# Antibody Fv variants against the iron-sulfur cluster assembly protein CyaY

The target was CyaY from Burkholderia cenocepacia: MSDTEYLARAEAVLAAVERTVDVANDGDHDIDLERNGSVLTLTFENGSKIIVNLQPPMKEVWIAAKAGGFHYRFIDGEWRDTRTGTEFFSALTDYATQQAGLPITFSA

The starting Fv was: VH: EVQLVQSGAEVKKPGASVKVSCKASGYNITFHPTHWVRQAPGQGLEWIGGIAPILDLTIYRRKFQGRVTMTADTSTSTVYMELSSLRSEDTAVYYCARGYESPLDYWGQGTLVTVSS VL: DVQVTQSPSSLSASVGDRVTITCRSSQSLESELGIITISWYLHKPGKAPQLLIYETSNRASGVPDRFSGSGSGTDFTLTISSLQPEDFATYYCMQELGYRVTFGQGTKVEIK

A model of the two together, with the target as the first chain:
Amino acid sequence: MSDTEYLARAEAVLAAVERTVDVANDGDHDIDLERNGSVLTLTFENGSKIIVNLQPPMKEVWIAAKAGGFHYRFIDGEWRDTRTGTEFFSALTDYATQQAGLPITFSA
Amino acid sequence: EVQLVQSGAEVKKPGASVKVSCKASGYNITFHPTHWVRQAPGQGLEWIGGIAPILDLTIYRRKFQGRVTMTADTSTSTVYMELSSLRSEDTAVYYCARGYESPLDYWGQGTLVTVSS
Amino acid sequence: DVQVTQSPSSLSASVGDRVTITCRSSQSLESELGIITISWYLHKPGKAPQLLIYETSNRASGVPDRFSGSGSGTDFTLTISSLQPEDFATYYCMQELGYRVTFGQGTKVEIK
């Protein structure tokens, strides 16, 4: 995958995360969303954070959450955890739901 | 190349404190947890705690809670571990190590802390 | 807290021997949020520990193929297929979960 293709696909991940948070905040959620370049920070009401950031040298997207740190590569049309194969948005849904204390569903 | 370089050996009296530094190069410490592990003479490896700067998160083993403080200075790429109220059983070699996906993949050279009367 | 227990505590072996070290976790590492994160380390006096195996079975960069890891559930194994002179050391398994790290007590491999 070229650097240009990576950046286009990885930026789309950040955009999808931002859209989901914006929609959730129109409902029952109060998630603070901050973007600084390739780093996206979600801060939940209990003060905990989830960081989603781009790692262009490895062509990865990373999640840092209370549950741990996780790395994703684009494989067969989806972003997959490099250790488990878990799909990115499904995993982020689990981590964010736990930290928010309310269901929130992420999708592309 | 990734490298972790620790401060030099220290000799302390019981009741004192020690602050060990760990200077990282070849990566950004903001995005990688740093763990501290020690080995006392004749003992195994013992995890003390870790710091994940991007999460503003510090986790200590319960045994050390209240005696240990870990901090990170991203501007100097340096992590610190301070251990207070030192006892003779705190005599050990103290290591810093980089965590995350391949946990504890790079280690500092170790810092001998000797606590003696 | 997760406890990790190694067996044996020590062993004596000769160059060329096959060596097996086991590691048992007090909790299964196969939960909804659980990732198998058993790693194996080599440690010699006066040197920093060296990562050998991560994620149960993956060799770290530069680690010879005589080192292998396996296991599932609560039971994990490090195998050295043909022991070399540089392999006489203490070996540790390690579990990491949610940034918390637990080491086994170590297995000392000594020359016979």
């Amino acid at each position: 995958m070229s650097d240009t293709e990576y950046l286009a696909r990885a930026e789309a991940v950040l955009a999808a995360v931002e859209r989901t948070v914006d929609v959730a905040n129109d409902g029952d959620h109060d998630i603070d969303l901050e973007r600084n370049g390739s780093v996206l920070t979600l801060t939940f009401e209990n003060g905990s954070k989830i960081i989603v950031n781009l790692q262009p040298p490895m062509k990865e997207v990373w999640i840092a959450a209370k549950a741990g740190g996780f790395h994703y590569r684009f494989i067969d049309g989806e972003w997959r955890d490099t250790r488990t194969g878990t799909e990115f948005f499904s995993a982020l849904t689990d981590y964010a739901t736990q930290q928010a204390g309310l269901p929130i569903t992420f999708s592309a | 190349e990734v490298q972790l370089v620790q401060s030099g050996a220290e000799v302390k009296k019981p009741g004192a404190s020690v602050k060990v530094s760990c200077k990282a190069s070849g990566y950004n410490i903001t995005f990688h947890p740093t763990h501290w592990v020690r080995q006392a003479p004749g003992q195994g490896l013992e995890w003390i705690g870790g710091i994940a700067p991007i999460l503003d998160l510090t986790i200590y083993r319960r045994k050390f809670q209240g005696r240990v403080t870990m901090t990170a200075d991203t501007s100097t790429s340096t992590v610190y571990m301070e251990l207070s109220s030192l006892r003779s059983e705190d005599t050990a070699v103290y290591y810093c190590a980089r965590g995350y996906e391949s946990p504890l993949d790079y280690w500092g050279q170790g810092t001998l802390v000797t606590v003696s009367s | 807290d997760v406890q990790v227990t190694q067996s044996p505590s020590s062993l004596s072996a000769s160059v060329g021997d096959r060596v097996t070290i086991t590691c048992r976790s007090s909790q299964s590492l196969e939960s909804e949020l659980g990732i198998i994160t058993i790693s194996w380390y080599l440690h010699k006096p006066g040197k920093a520990p060296q990562l050998l195996i991560y994620e149960t079975s993956n060799r770290a960069s530069g680690v010879p193929d005589r080192f292998s890891g396996s296991g599932s559930g609560t039971d994990f194994t490090l195998t050295i297929s043909s022991l070399q002179p540089e392999d006489f050391a203490t070996y540790y398994c390690m579990q990491e979960l949610g940034y918390r790290v637990t080491f086994g007590q170590g297995t000392k491999v000594e020359i016979k």

The site centered on target strands bearing hydrophobic V39, I51 and W62, small A64, A65, G68 and G69, and H71. A neighboring target loop contributed R83, T84 and T86.

Antibody residues are marked heavy or light, with sequential numbering along each chain. All structures and binding outcomes came from computation, not measurement. Each candidate was made from and compared with the parent, the best design up to that point.

## Candidate 1

Heavy Y to P at position 100, heavy E to S at 101 and light I to V at 35 were predicted to weaken binding. In the parent, heavy Y100 lay against target W62 and H71, while heavy E101 and light I35 met target R83. Proline lacks both an aromatic ring and a backbone NH, a plausible cost, but the new complex could not be modelled reliably.

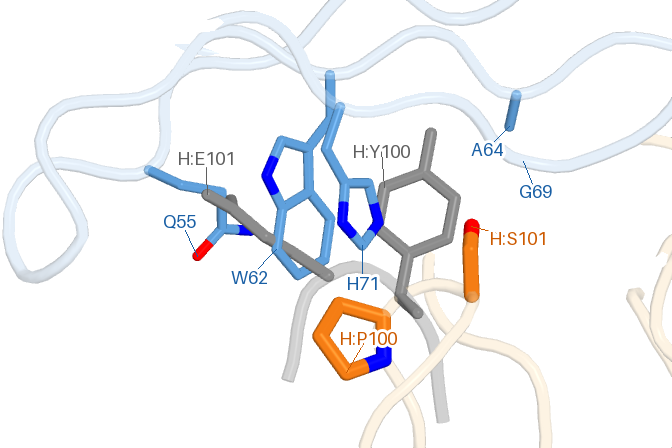
Heavy Y to P at 100 and E to S at 101 near target W62 and H71, with the parent overlaid on the new pose (old side chains gray, new orange, target blue). These views use one predicted model apiece and draw its polar contacts as dashes; the description keeps to bonds found in a majority of the models.

## Candidate 2

Computed binding probably went down with three heavy edits: H to I at position 32, Y to V at 100 and E to N at 101. Heavy H32 and Y100 had both rested on target W62. Losing their rings may have left that tryptophan poorly covered, although the new arrangement was uncertain.

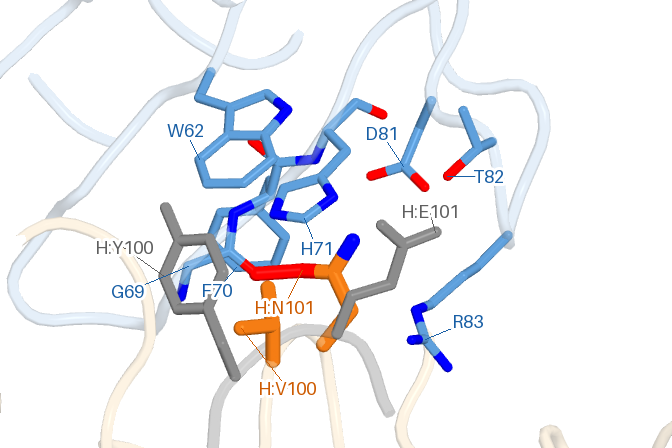
Heavy Y to V at 100 and E to N at 101, with target W62, H71 and R83.

## Candidate 3

Heavy E to G at position 101, with light E to L at 96 and G to A at 98, left computed binding about the same. The Fv sat differently: heavy G101 gave up the glutamate's packing against target H71 and R83, light A98 reached target V39, and light 96 still had no lasting contact. Gains may have offset losses, and the parent was retained.

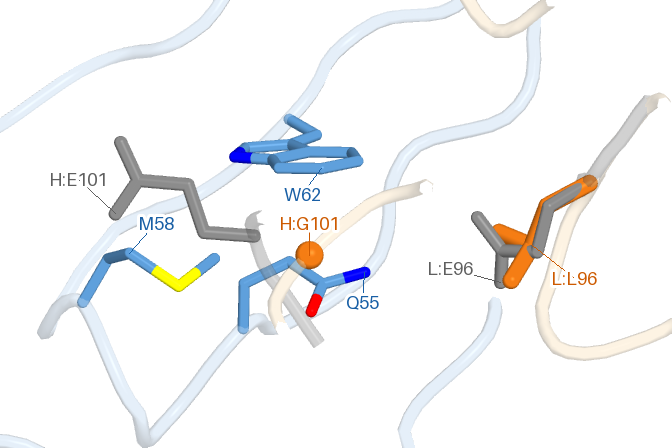
Heavy E to G at 101 and light E to L at 96, with target Q55, M58 and W62 and the parent overlaid on the new pose.

## Candidate 4

Expected affinity hardly changed after heavy F to S at position 31 and light E to D at 55. Serine lost the phenyl ring's contacts with target V39 and N53, while the shorter acid still reached target R83. The contacts did not explain why losing the ring cost so little. Neither edit was kept.

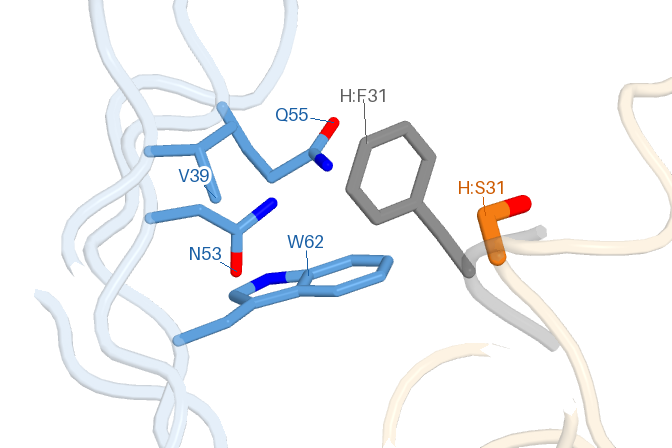
Heavy F to S at 31, with target V39 and N53.

## Candidate 5

The modelled interaction got much stronger with heavy I to V at position 54, E to G at 101 and S to D at 102, plus light G to I at 34. Heavy V54 preserved the hydrophobic contact with target I51. The other new residues only grazed the target, heavy D102 doing so at H71 and R83.

Elsewhere, the backbone of light E32 gained a hydrogen bond to target T86, and light L33 settled against target T86 and A91. A flexible glycine and a relocated acid may have let the loops seat better, but no edit was isolated. This candidate became the parent.

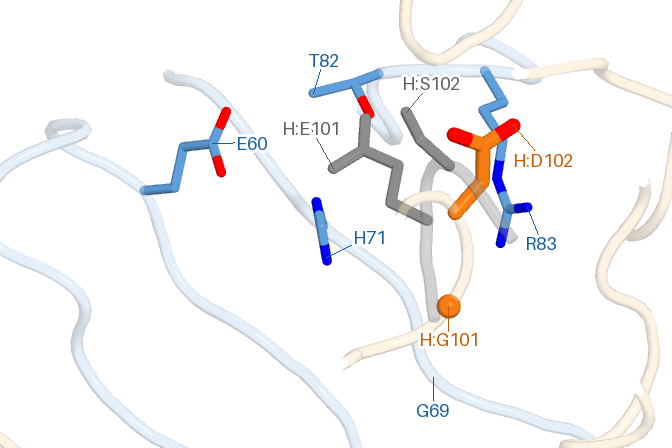
Heavy E to G at 101 and S to D at 102, with target G69, H71 and R83.

## Candidate 6

Heavy Y to F at position 100, together with light E to A at 32, T to I at 37 and E to H at 96, was predicted to destabilize the complex greatly. Phenylalanine kept the aromatic packing but lacked the tyrosine's hydrogen bonds to target A64 and H71. Light A32 and L33 disengaged from target T86, and light I37 only skimmed target R83. New hydrogen bonds to that arginine, including one from light H96, apparently did not compensate.

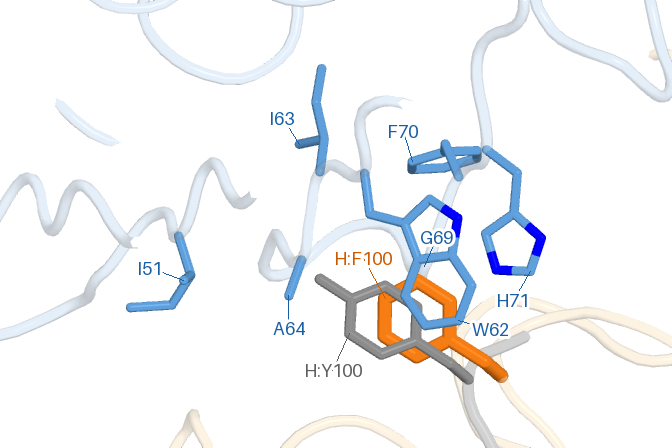
Heavy Y to F at 100, with target W62, A64 and H71.

## Candidate 7

With heavy Y to V at position 100 and light Y to Q at 99, computed binding went down sharply. Both tyrosines had combined packing with hydrogen bonds to the target backbone, heavy Y100 at A64 and light Y99 at A65 and G68. Their joint removal likely stripped away central anchors, though no dependable model showed the result.

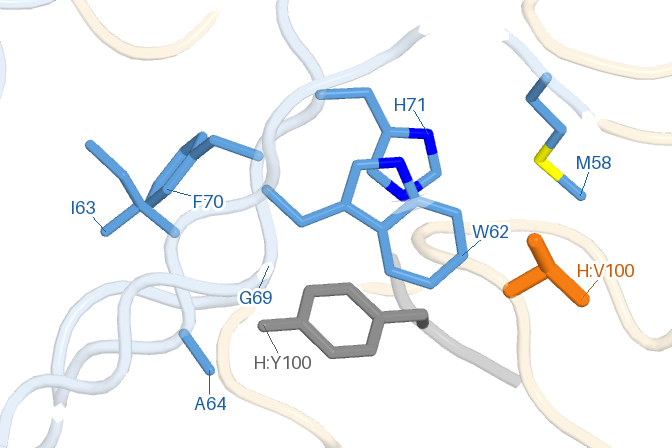
Heavy Y to V at 100, with target W62, A64 and H71.

## Candidate 8

Heavy Y to I at position 100 and G to Q at 101 were expected to reduce affinity. Of the tyrosine's partners, isoleucine kept only target W62. Glutamine formed hydrogen bonds with target G69, H71 and R83, but light T37 and E55 lost their hold on target R83. The added polar contacts seemed a poor substitute for a broad aromatic ring.

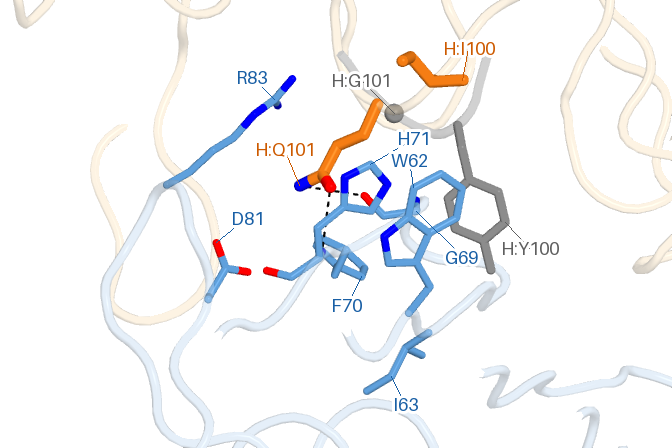
Heavy Y to I at 100 and G to Q at 101, with target W62, G69, H71 and R83.

## Candidate 9

Heavy F to I at position 31, heavy V to Y at 54 and light E to T at 55 made the modelled interaction far weaker. The replaced residues had contacted target V39, I51 and the T82–R83 pair, respectively. Tyrosine may have been too bulky where valine and isoleucine had fitted, but without a trustworthy structure the cause remained open.

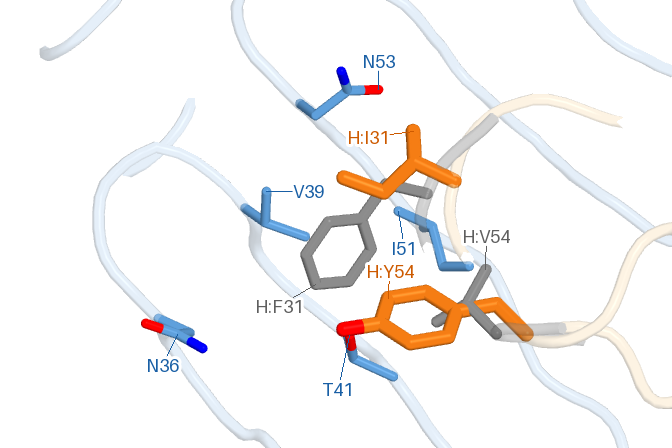
Heavy F to I at 31 and V to Y at 54, with target V39, I51 and N53.

## Candidate 10

Light I to Y at position 35 and T to D at 37 were predicted to weaken binding greatly. Both kept their packing, with tyrosine adding a hydrogen bond to the backbone of target R83 and aspartate a salt bridge to its side chain. However, heavy L55 left target A64, and light E32 and L33 left target T86. The new polar groups may have cost more in desolvation and fit than their bonds repaid.

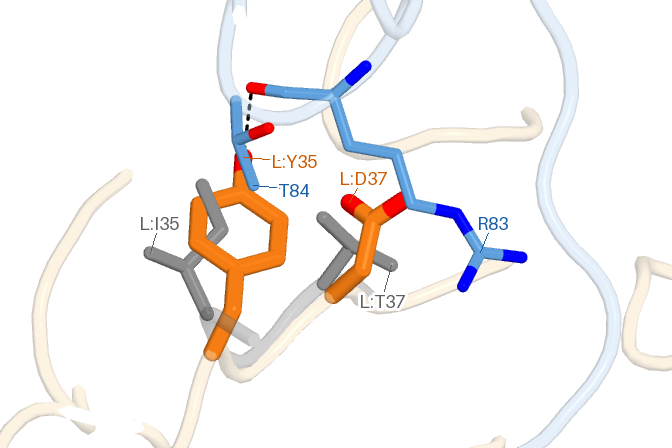
Light I to Y at 35 and T to D at 37, with target R83 and T84.

## Candidate 11

Light E to T at position 32 and I to S at 34 were expected to enhance affinity slightly. Neither new residue held a steady contact, so the backbone hydrogen bond to target T86 disappeared, as did the packing of light L33 against target T86, A91 and D94. These losses did not explain the gain, but suggested that this edge of the site was dispensable. Both edits were carried forward.

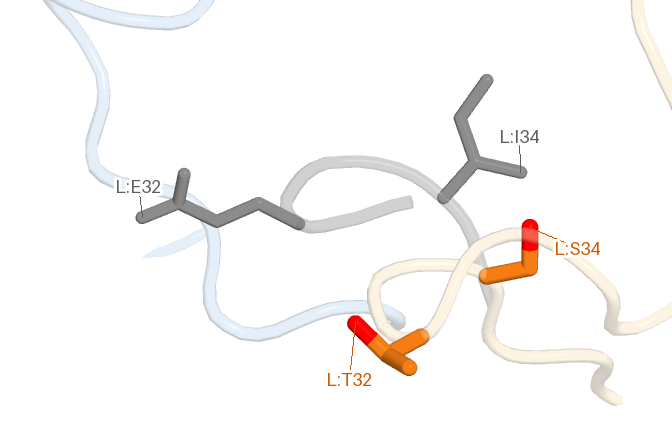
Light E to T at 32 and I to S at 34, with the parent overlaid on the new pose.

## Candidate 12

Computed binding went down after heavy Y to F at position 100 and light I to K at 35, T to V at 37 and E to L at 96. Without a hydroxyl, heavy F100 could not bond to the backbone of target I63 and A64. Leucine also removed the salt bridge that light E96 made with target R83 in this parent. Either loss could have outweighed the new hydrogen bond from light K35 to that arginine's backbone.

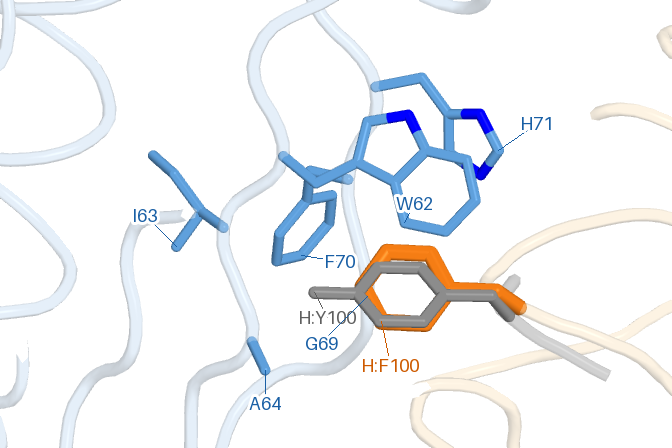
Heavy Y to F at 100, with target W62, I63, A64 and H71.

## Candidate 13

Heavy D to S at position 56, heavy Y to T at 100 and light I to E at 35 were predicted to destabilize the complex severely. Threonine merely brushed target H71, where tyrosine had stretched across to target W62 and A64. Light E35 loosened from target T84, and heavy S56 lost a faint contact with target K49. The missing ring was plausibly the largest cost.

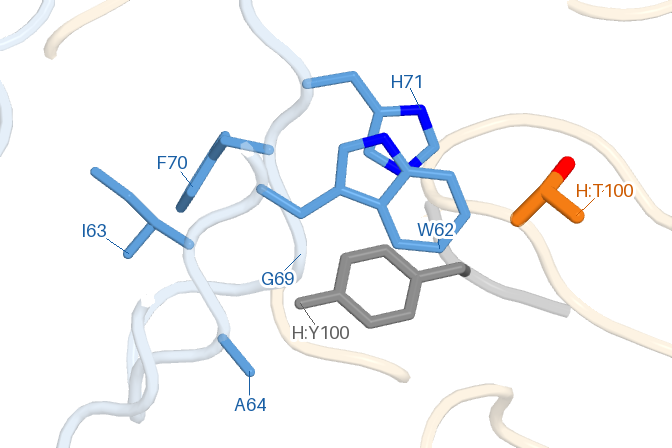
Heavy Y to T at 100, with target W62, A64 and H71.

## Candidate 14

Computed binding went up slightly with heavy A to V at position 52 and light S to I at 34 and G to A at 98. Heavy V52 and light I34 made no persistent contact, while light A98 lightly touched target K66, A67 and G68. Heavy F31 regained target N53 and light L33 regained target T86 and A91, although heavy Y100 lost its bonds to the backbone of target I63 and A64. The benefit was perhaps indirect. This candidate became the parent.

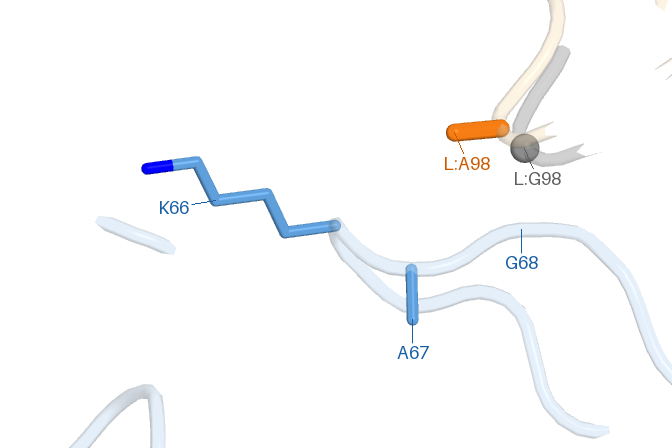
Light G to A at 98, with target K66, A67 and G68.

## Candidate 15

After heavy F to W at position 31 and D to Q at 102, the modelled interaction got much weaker. Tryptophan kept target V39 but lost N53, and glutamine lacked the aspartate's glancing contact with target R83. Despite new polar contacts elsewhere, heavy H32 left target W62, heavy Y100 stopped packing against target H71, and the light E96 salt bridge broke. The larger ring, the lost charge or both may have shifted the interface.

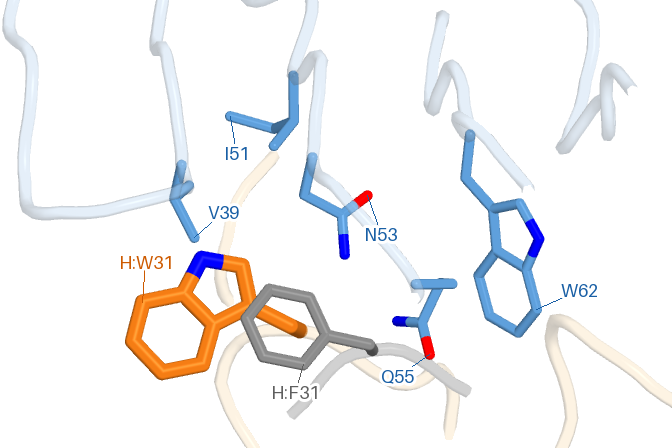
Heavy F to W at 31, with target V39, N53 and W62.

## What CyaY wants from a binder

The best design was candidate 14, predicted to bind far more strongly than the start through a confidently modelled interface. It carried heavy V52, V54, G101 and D102 and light T32, I34 and A98.

Its sequence was: VH: EVQLVQSGAEVKKPGASVKVSCKASGYNITFHPTHWVRQAPGQGLEWIGGIVPVLDLTIYRRKFQGRVTMTADTSTSTVYMELSSLRSEDTAVYYCARGYGDPLDYWGQGTLVTVSS VL: DVQVTQSPSSLSASVGDRVTITCRSSQSLESTLIIITISWYLHKPGKAPQLLIYETSNRASGVPDRFSGSGSGTDFTLTISSLQPEDFATYYCMQELAYRVTFGQGTKVEIK

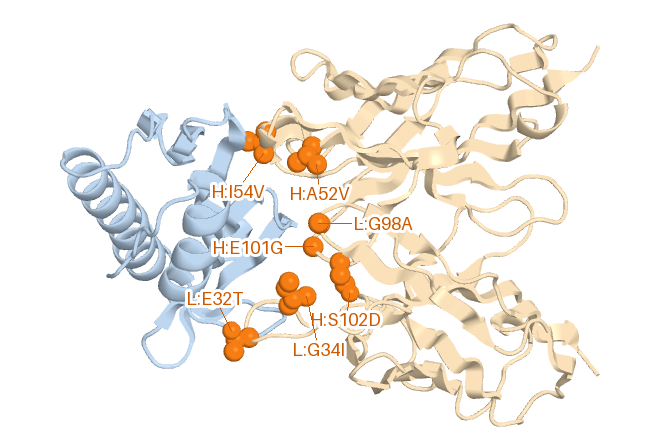
The whole final complex, with the target pale blue, the binder pale orange and side chains that differ from the start as orange spheres.

The predictions favored tyrosine at heavy 100, lying against target W62 and H71. Every candidate that replaced it, even with phenylalanine, fared worse or probably worse, although each also carried other edits. Light Y99 supplied a second ring and hydrogen bonds to the target backbone around A65 and G68. Nearby, the favored design placed heavy H32 on target W62 and hydrophobic heavy F31, V54 and L55 on target V39, I51 and A64, respectively.

Around target R83 and T84, the predictions favored acids at light 55 and 96, threonine at light 37 and isoleucine at light 35, with glycine and aspartate at heavy 101 and 102. They disfavored combinations that put larger aromatics at heavy 31 or 54, or charged or bulky residues at light 35. Extra hydrogen bonds to target R83 brought no predicted benefit when contacts elsewhere were lost with them.